Mutational analysis of a minibinder against a bacterial AbfB domain-containing protein

The binder covers a surface of a bacterial AbfB domain-containing protein where β-strands and neighbouring loops present hydrophobic side chains alongside charged ones. All structures and effects described here come from computational prediction, and none has been confirmed by experiment.

Target sequence: MYISFQSFNFTELFIRHANFVGELTSVVSDLDKNDASFKIERGLGDTKLVSFRSLNFNSYYLRHQNFEIKLHENVGERFGGHEPDNQFLADATFIWRPGNADSTASSFESLNFPGRYIRHRNLHLYLESGDDDLFRKDSTFRIVPGFAQPTSPIIG

Starting binder sequence: EEEEEEEEDDEFVFNLFKNMFGGKDLDDEELKKTSKKILREYKKKNGELDIENLFFFIKKYLKK

Here is the predicted structure of the unmutated complex.
Amino acid sequence: MYISFQSFNFTELFIRHANFVGELTSVVSDLDKNDASFKIERGLGDTKLVSFRSLNFNSYYLRHQNFEIKLHENVGERFGGHEPDNQFLADATFIWRPGNADSTASSFESLNFPGRYIRHRNLHLYLESGDDDLFRKDSTFRIVPGFAQPTSPIIG
Amino acid sequence: EEEEEEEEDDEFVFNLFKNMFGGKDLDDEELKKTSKKILREYKKKNGELDIENLFFFIKKYLKK
């Protein structure tokens, strides 16, 4: 099942990728729906945690890089693990926490930068820490059924 | 093989619970028992583990 991430404080906006950059936008077109749909997988860097795989770039995962959220390919997956990129695997792995602003929602803490969370700021996504109400709200998301799902063969 | 898959799923679900509820002064053994029970109930209804469906199942289960 694919899901989408609704912003806690901008409830009309959702996490999506755009040109391989993490953004918070409205979801209107079929492209928007695909860009905003992710599969929750066991963490690439720790199988007890989680990673987020893109619906429409199926070997690509959300990851932090220079404290920005990007959508990048797990190239080790394509080459059967011949050259694993341990930095990428860790960068793409998050701890699924109760929402910093609301414990019925969710926040996502970095595996390799403890205390830093996925958060929106100026409609882009970053990996940041904070201790004020704005940060708590900006780092809180609601998981909803995805705007898009993979096409399944009807025949069988 | 079946026992090994169940242990891996049990450990994942336990860690998910611990990460989501670890700040509530819950005992690890109680979390393990509860998470194992919930995963068993989930699998009776849904079969294979789907992390997103499990998450929604857990939230519904804890509303009681």

The 64-residue binder meets the target with its first and third helices. On helix 1, Phe12 lies against target Arg42, Lys48 and Val50, while Leu16 and Met20 rest on target Trp96. Helix 3 extends from target Lys39, Ile40 and Glu41 across to target Trp96 and Ile143. Target residues are labelled as such throughout, and all others belong to the binder. Each variant is made from, and compared with, the running best, initially the starting design.

(1) With p.Asp9Glu, predicted binding is essentially unchanged. Asp9, on helix 1, forms a salt bridge with target Arg42, which the longer glutamate only grazes. Glu8 gains a backbone hydrogen bond with that arginine, possibly offsetting the loss. The mutation is not kept.

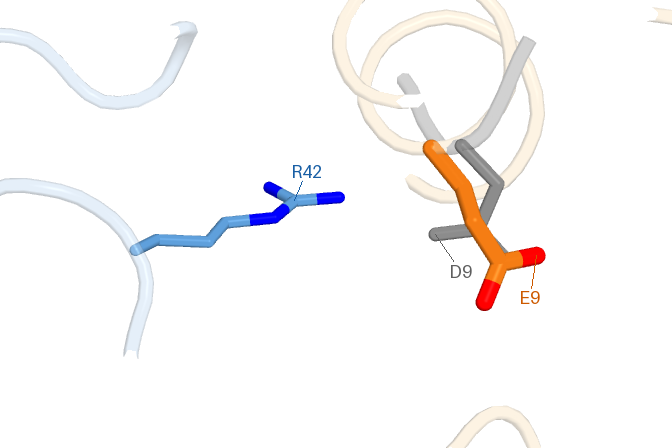
The p.Asp9Glu site beside target Arg42, with the old side chain in gray, the new one in orange and the target residue in blue. These views use one predicted model apiece and draw its polar contacts as dashes; only those that persist from model to model count as bonds in the text.

(2) The mutation p.Phe55Ile weakens predicted binding. On helix 3, Phe55 spans target Trp96 and Ile143, whereas isoleucine reaches only the tryptophan. Met20 also loses contact with target Arg97 and Pro98, although Asn19 gains a backbone hydrogen bond with target Arg97. The smaller, branched side chain probably fills this space less well, and Phe55 stays.

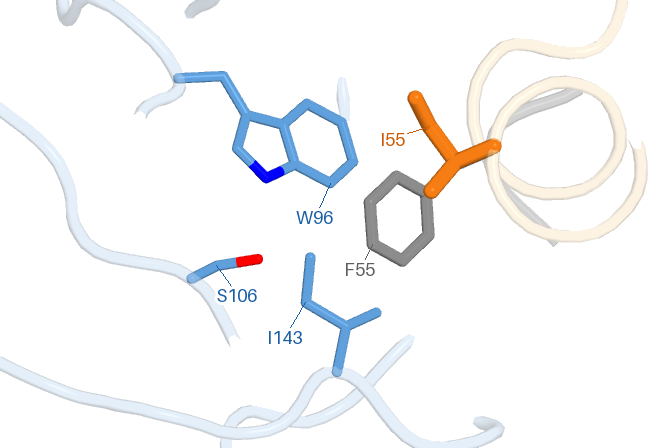
The p.Phe55Ile site with target Trp96, Ser106 and Ile143.

(3) For p.Glu8Arg + p.Phe12Arg + p.Lys59Tyr, predicted binding is much weaker. Originally, Glu8 skims target Arg42, Phe12 sits against target Arg42, Lys48 and Val50, and Lys59 hydrogen-bonds to the backbone of target Thr104. The variant cannot be placed reliably, so its contacts are unknown. Charge repulsion and loss of the Phe12 ring are plausible causes, but the three effects cannot be separated. All are discarded.

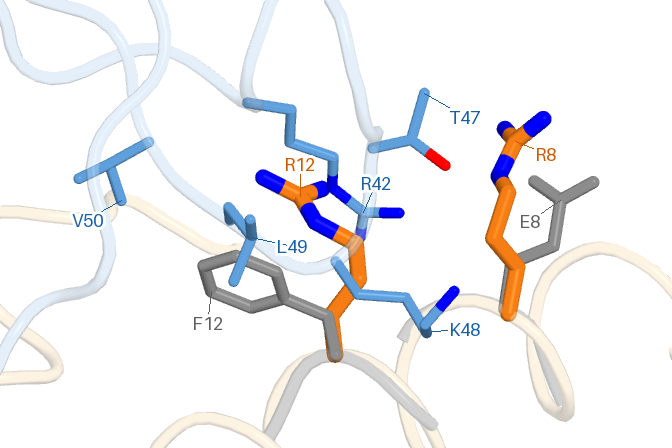
The p.Phe12Arg and p.Glu8Arg sites, overlaid on the earlier design's pose, near target Arg42, Lys48 and Val50.

(4) Predicted binding is weaker with p.Leu49Gln, which is dropped. In the loop before helix 3, leucine and glutamine both make only marginal contact with target Arg42, so the contacts do not explain the difference.

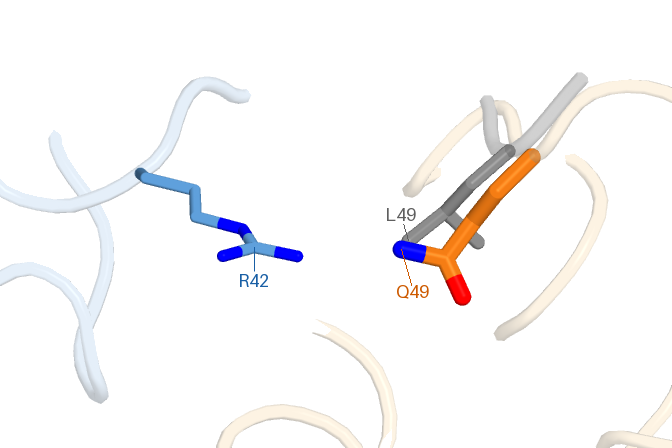
The p.Leu49Gln site with target Arg42.

(5) The combination p.Glu8Val + p.Glu11Arg + p.Asp50Asn gives much weaker predicted binding and is rejected. In the running best, Glu8 lies near target Arg42, Glu11 rests on target Lys48, and Asp50 forms a salt bridge with target Lys39 and a hydrogen bond to the backbone of target Met1. No dependable arrangement emerges for the variant. Removing three negative charges and adding a positive one probably suits this basic surface poorly, though no single mutation can be blamed.

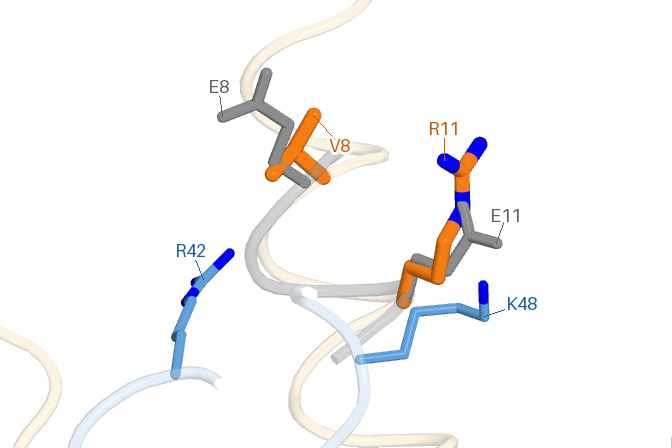
The p.Glu8Val and p.Glu11Arg sites, overlaid on the earlier design's pose, with target Arg42 and Lys48.

(6) With p.Glu52Ile, predicted binding is stronger. Glu52, on helix 3, touches target Met1, Ile3, Lys39 and Ile40, pairing with the lysine and hydrogen-bonding to the backbone of target Ile40. Isoleucine keeps only the packing against the two target isoleucines. In addition, Phe55 loses target Ile143 and Phe56 loses target Met1. A nonpolar side chain may suit these neighbours better than a carboxylate, which is costly to withdraw from water. This variant becomes the running best.

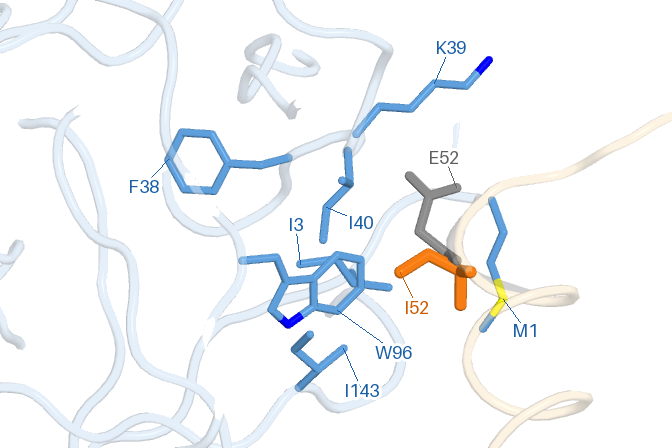
The p.Glu52Ile site with target Met1, Ile3, Lys39 and Ile40.

(7) The mutation p.Phe12Met makes predicted binding much weaker. Methionine still lies along target Arg42 and Lys48 but no longer meets target Val50. A flexible chain seems a poor replacement for the broad, rigid ring, and Phe12 is retained.

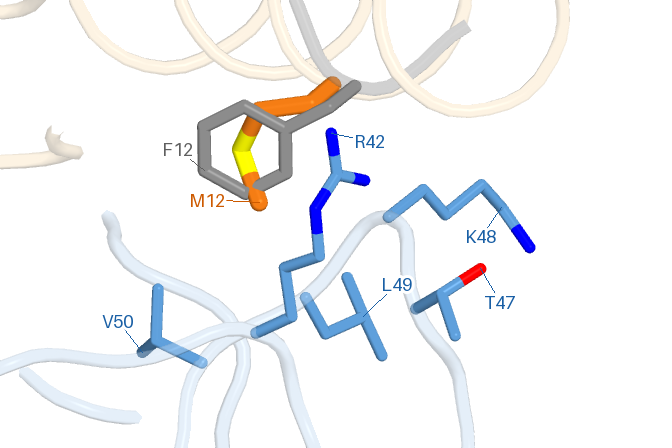
The p.Phe12Met site with target Arg42, Lys48 and Val50.

(8) For p.Phe12Ile, predicted binding is also much weaker. Of the ring's partners, isoleucine keeps only target Arg42, and a new contact between Ile51 and target Trp96 does not compensate. Hydrophobicity alone therefore appears insufficient at position 12, and the mutation is discarded.

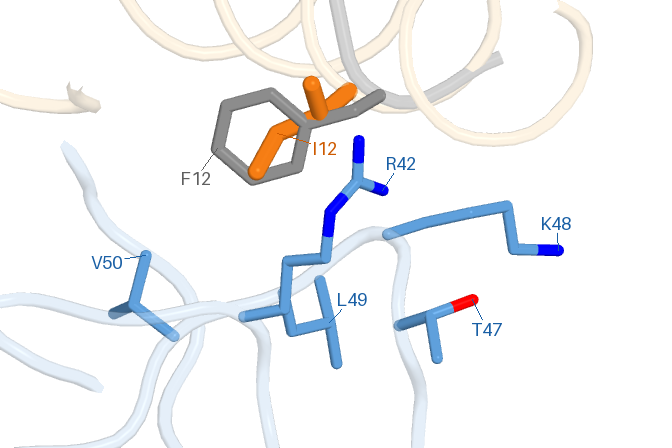
The p.Phe12Ile site with target Arg42, Lys48 and Val50.

(9) Together, p.Asn15Ser + p.Met20Asn + p.Ile51Val strengthen predicted binding. Ser15 preserves the packing of Asn15 against target Lys48 and adds a hydrogen bond to its backbone. Asn20 gives up the methionine's contact with target Pro98, stays against target Trp96 and Arg97, and hydrogen-bonds to the tryptophan's backbone. Val51 remains on target Ile40 and Glu41 while exchanging target Arg42 for target Trp96, and Ile52 now reaches target Trp96 and Ile143. Both the hydrogen bonds and the added packing may contribute, but no mutation is tested alone. All three enter the running best.

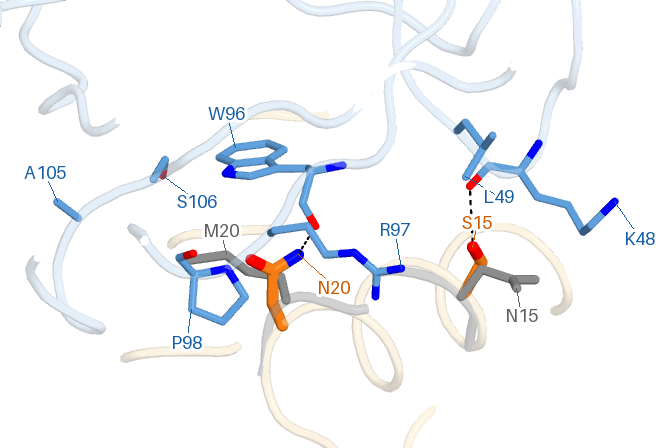
The p.Met20Asn and p.Asn15Ser sites with target Lys48, Trp96, Arg97 and Pro98.

(10) The mutation p.Tyr61Phe leaves predicted binding about the same and is not adopted. Neither ring at this helix 3 position has a lasting contact with the target, so the hydroxyl appears unimportant to the interface.

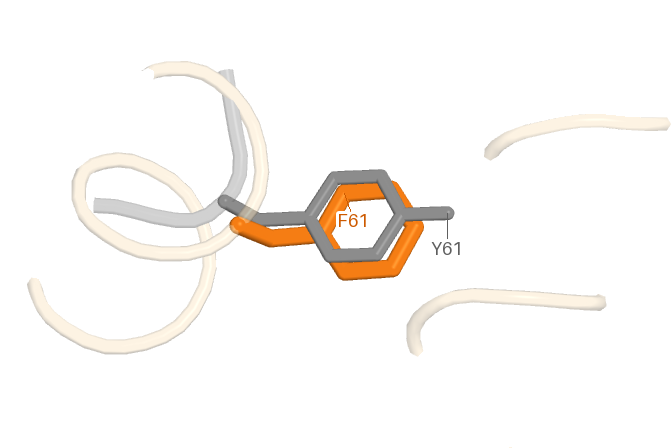
The p.Tyr61Phe site, with no target residue close enough to draw.

(11) With p.Gly23Met, predicted binding is weaker. Neither residue at this loop position engages the target steadily, and Asn20 gains a hydrogen bond to the backbone of target Arg97, so the contacts offer no explanation. The loop may need the backbone freedom of glycine, which is kept.

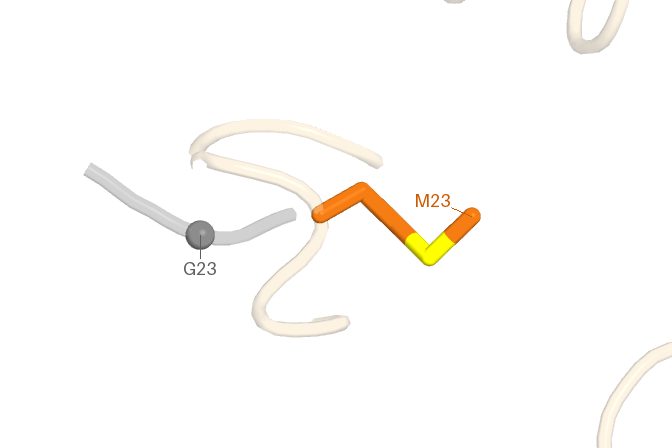
The p.Gly23Met site, with the old binder overlaid on the new pose and no target residue within drawing range.

(12) Predicted binding holds level with p.Val13Ile. Although next to Phe12 in sequence, neither valine nor isoleucine makes a persistent target contact. A new hydrogen bond from Asn19 to target Arg97 brings no evident benefit, and Val13 stays.

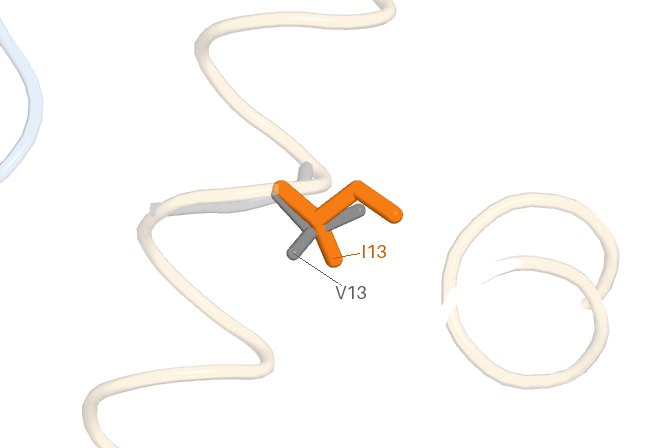
The p.Val13Ile site, with no target residue near enough to show.

(13) The variant p.Phe12Gln has much weaker predicted binding. Glutamine merely brushes target Arg42, Thr47, Lys48 and Leu49, and like methionine and isoleucine it misses target Val50. This shared loss suggests that the phenyl ring is valuable because it reaches the valine while covering the aliphatic parts of both basic side chains. Phe12 remains.

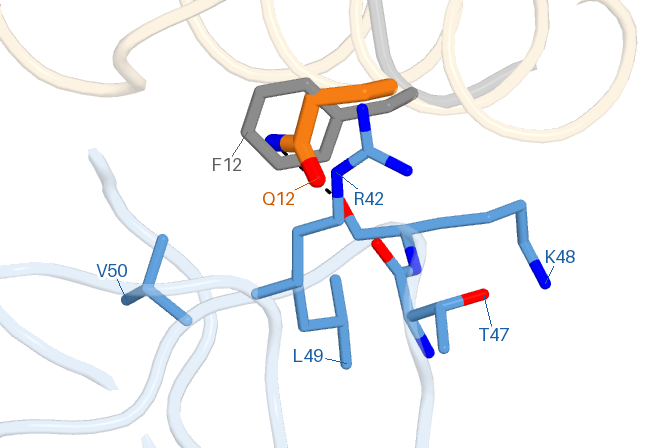
The p.Phe12Gln site with target Arg42, Thr47, Lys48, Leu49 and Val50.

(14) With p.Lys44Glu, predicted binding scarcely changes. The charge reversal is on helix 2, where neither side chain holds a target contact. The hydrogen bond between Asn19 and target Arg97 appears here too, and the running best stands.

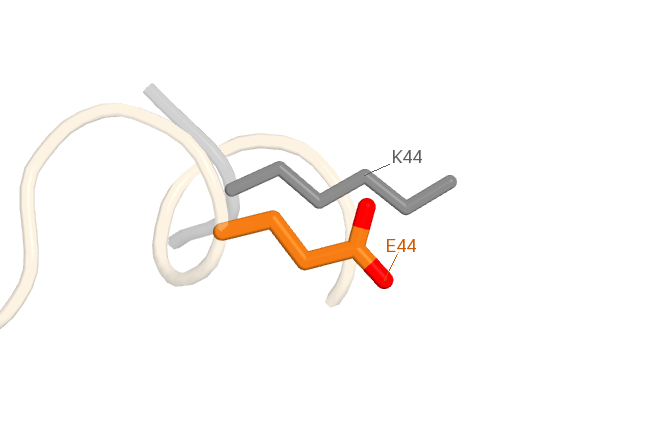
The p.Lys44Glu site, with no target residue close enough to draw.

(15) The mutation p.Phe56Tyr yields similar predicted binding. On helix 3, packing against target Ile143 gives way to a hydrogen bond with that residue's backbone, while Lys59 loses its bond to the backbone of target Thr104. Gains and losses may cancel, and the mutation is not kept.

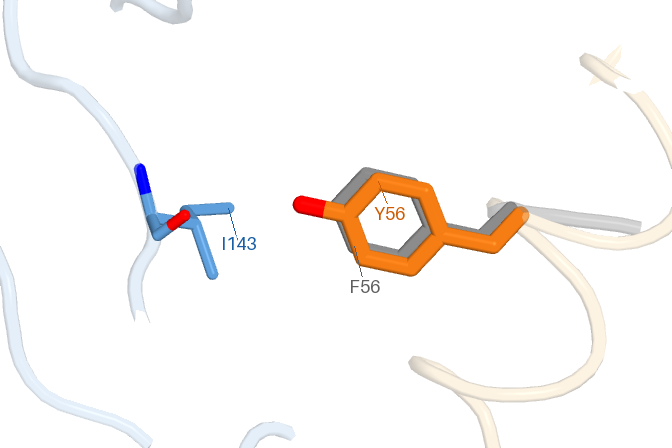
The p.Phe56Tyr site with target Ile143.

(16) On the current running best, p.Asp9Glu makes predicted binding stronger. As in variant 1, position 9 trades its salt bridge with target Arg42 for a glancing contact. This time Glu8 forms a salt bridge with the arginine, and Asn19 loses its packing on target Ile95. The new pairing may account for the gain, and the contrast with variant 1 suggests that the effect depends on the mutations acquired since. Glu9 is carried forward.

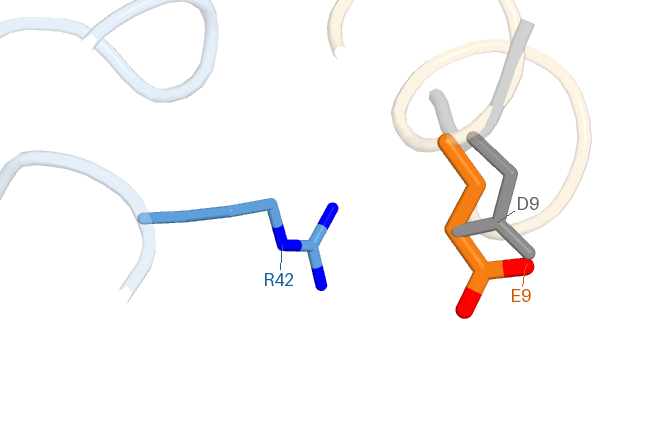
The p.Asp9Glu site with target Arg42.

(17) For p.Asn19Trp + p.Phe55Met + p.Phe56Trp, predicted binding is weaker. Trp19 settles against target Ile95 and Arg97, which Asn19 only skims, and Met55 keeps the contact of Phe55 with target Trp96. Trp56 loses the faint contact of Phe56 with target Ile143, and Asn20 no longer rests against target Trp96. The changes may disturb the fit around that tryptophan, although their separate effects are unresolved. None is retained.

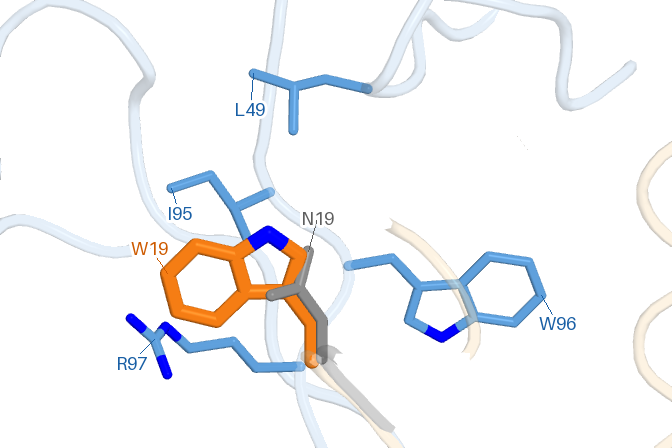
The p.Asn19Trp site with target Leu49, Ile95, Trp96 and Arg97.

(18) Predicted binding is about the same with p.Glu30Lys. As in variant 14, a charge is reversed on helix 2 with no sustained target contact before or after. Glu30 stays.

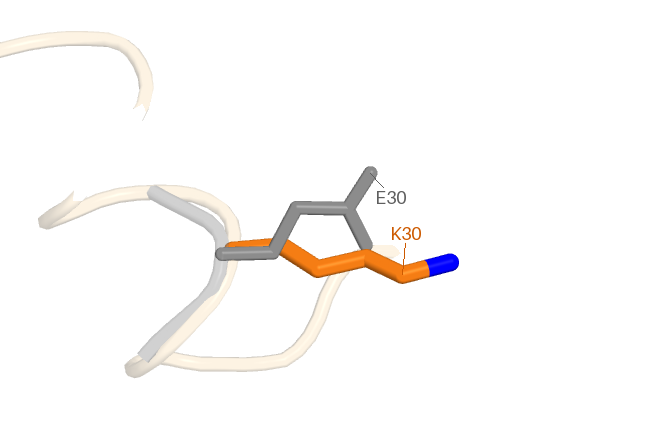
The p.Glu30Lys site, with no target residue near enough to show.

(19) The combination p.Glu8Leu + p.Phe55Tyr + p.Lys64Arg has no clear effect on predicted binding. Leu8 lacks the salt bridge of Glu8 and only grazes target Arg42 and Thr47. Tyr55 keeps an aromatic ring on target Trp96, and neither terminal residue engages the target steadily. Either the Glu8 salt bridge is dispensable or another change offsets its loss. The variant is not adopted.

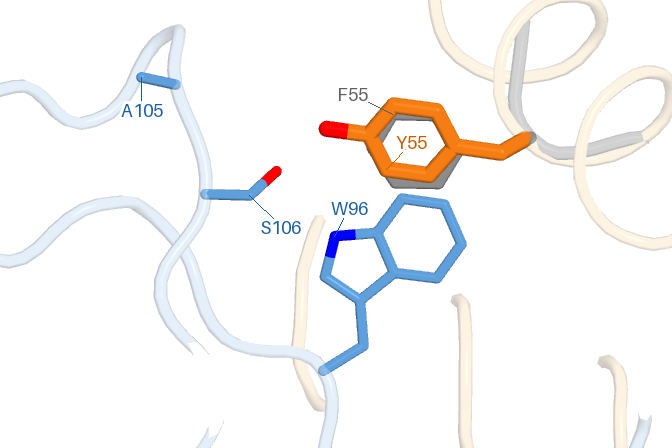
The p.Phe55Tyr site with target Trp96, Ala105 and Ser106.

The best design overall is variant 16, which carries p.Asp9Glu + p.Asn15Ser + p.Met20Asn + p.Ile51Val + p.Glu52Ile. Its predicted binding is much stronger than that of the starting design, and its interface is modelled with confidence.

Final binder sequence: EEEEEEEEEDEFVFSLFKNNFGGKDLDDEELKKTSKKILREYKKKNGELDVINLFFFIKKYLKK

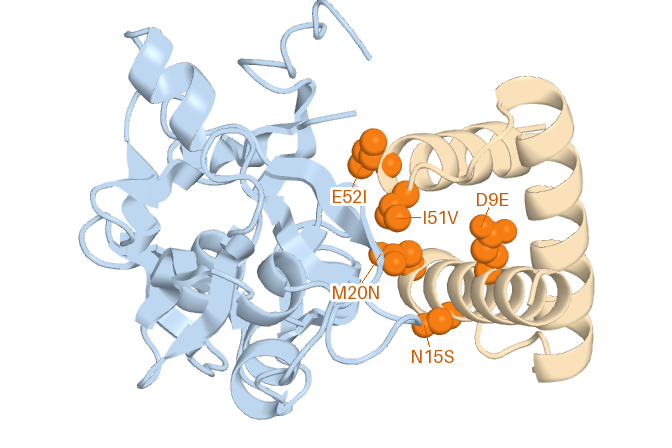
The whole final complex, with the target in pale blue, the binder in pale orange and the side chains that differ from the start as orange spheres.

The predictions favour a binder that covers two nonpolar sites on this target. The first, formed by target Val50 and the stems of target Arg42 and Lys48, prefers phenylalanine at position 12 to every alternative tried. The second, around target Trp96, Ile3, Ile40 and Ile143, takes aliphatic side chains at positions 16, 51 and 52 and an aromatic ring at 55. At position 52, isoleucine is preferred even to a salt-bridging glutamate.

Around these sites, the favoured design directs polar side chains at the target backbone, with Ser15, Asn20, Asp50 and Lys59 bonding to target Lys48, Trp96, Met1 and Thr104, respectively. It also keeps helix 1 acidic: Glu5 and Glu8 pair with target Arg42, Glu9 lies nearby, and Glu11 rests on target Lys48. The predictions argue against replacing Phe12, placing isoleucine at 55, removing several acidic groups that face the basic surface, or combining tryptophans at 19 and 56 with methionine at 55. They also favour retaining Gly23 and Leu49 in the binder's loops, although these make little or no contact with the target.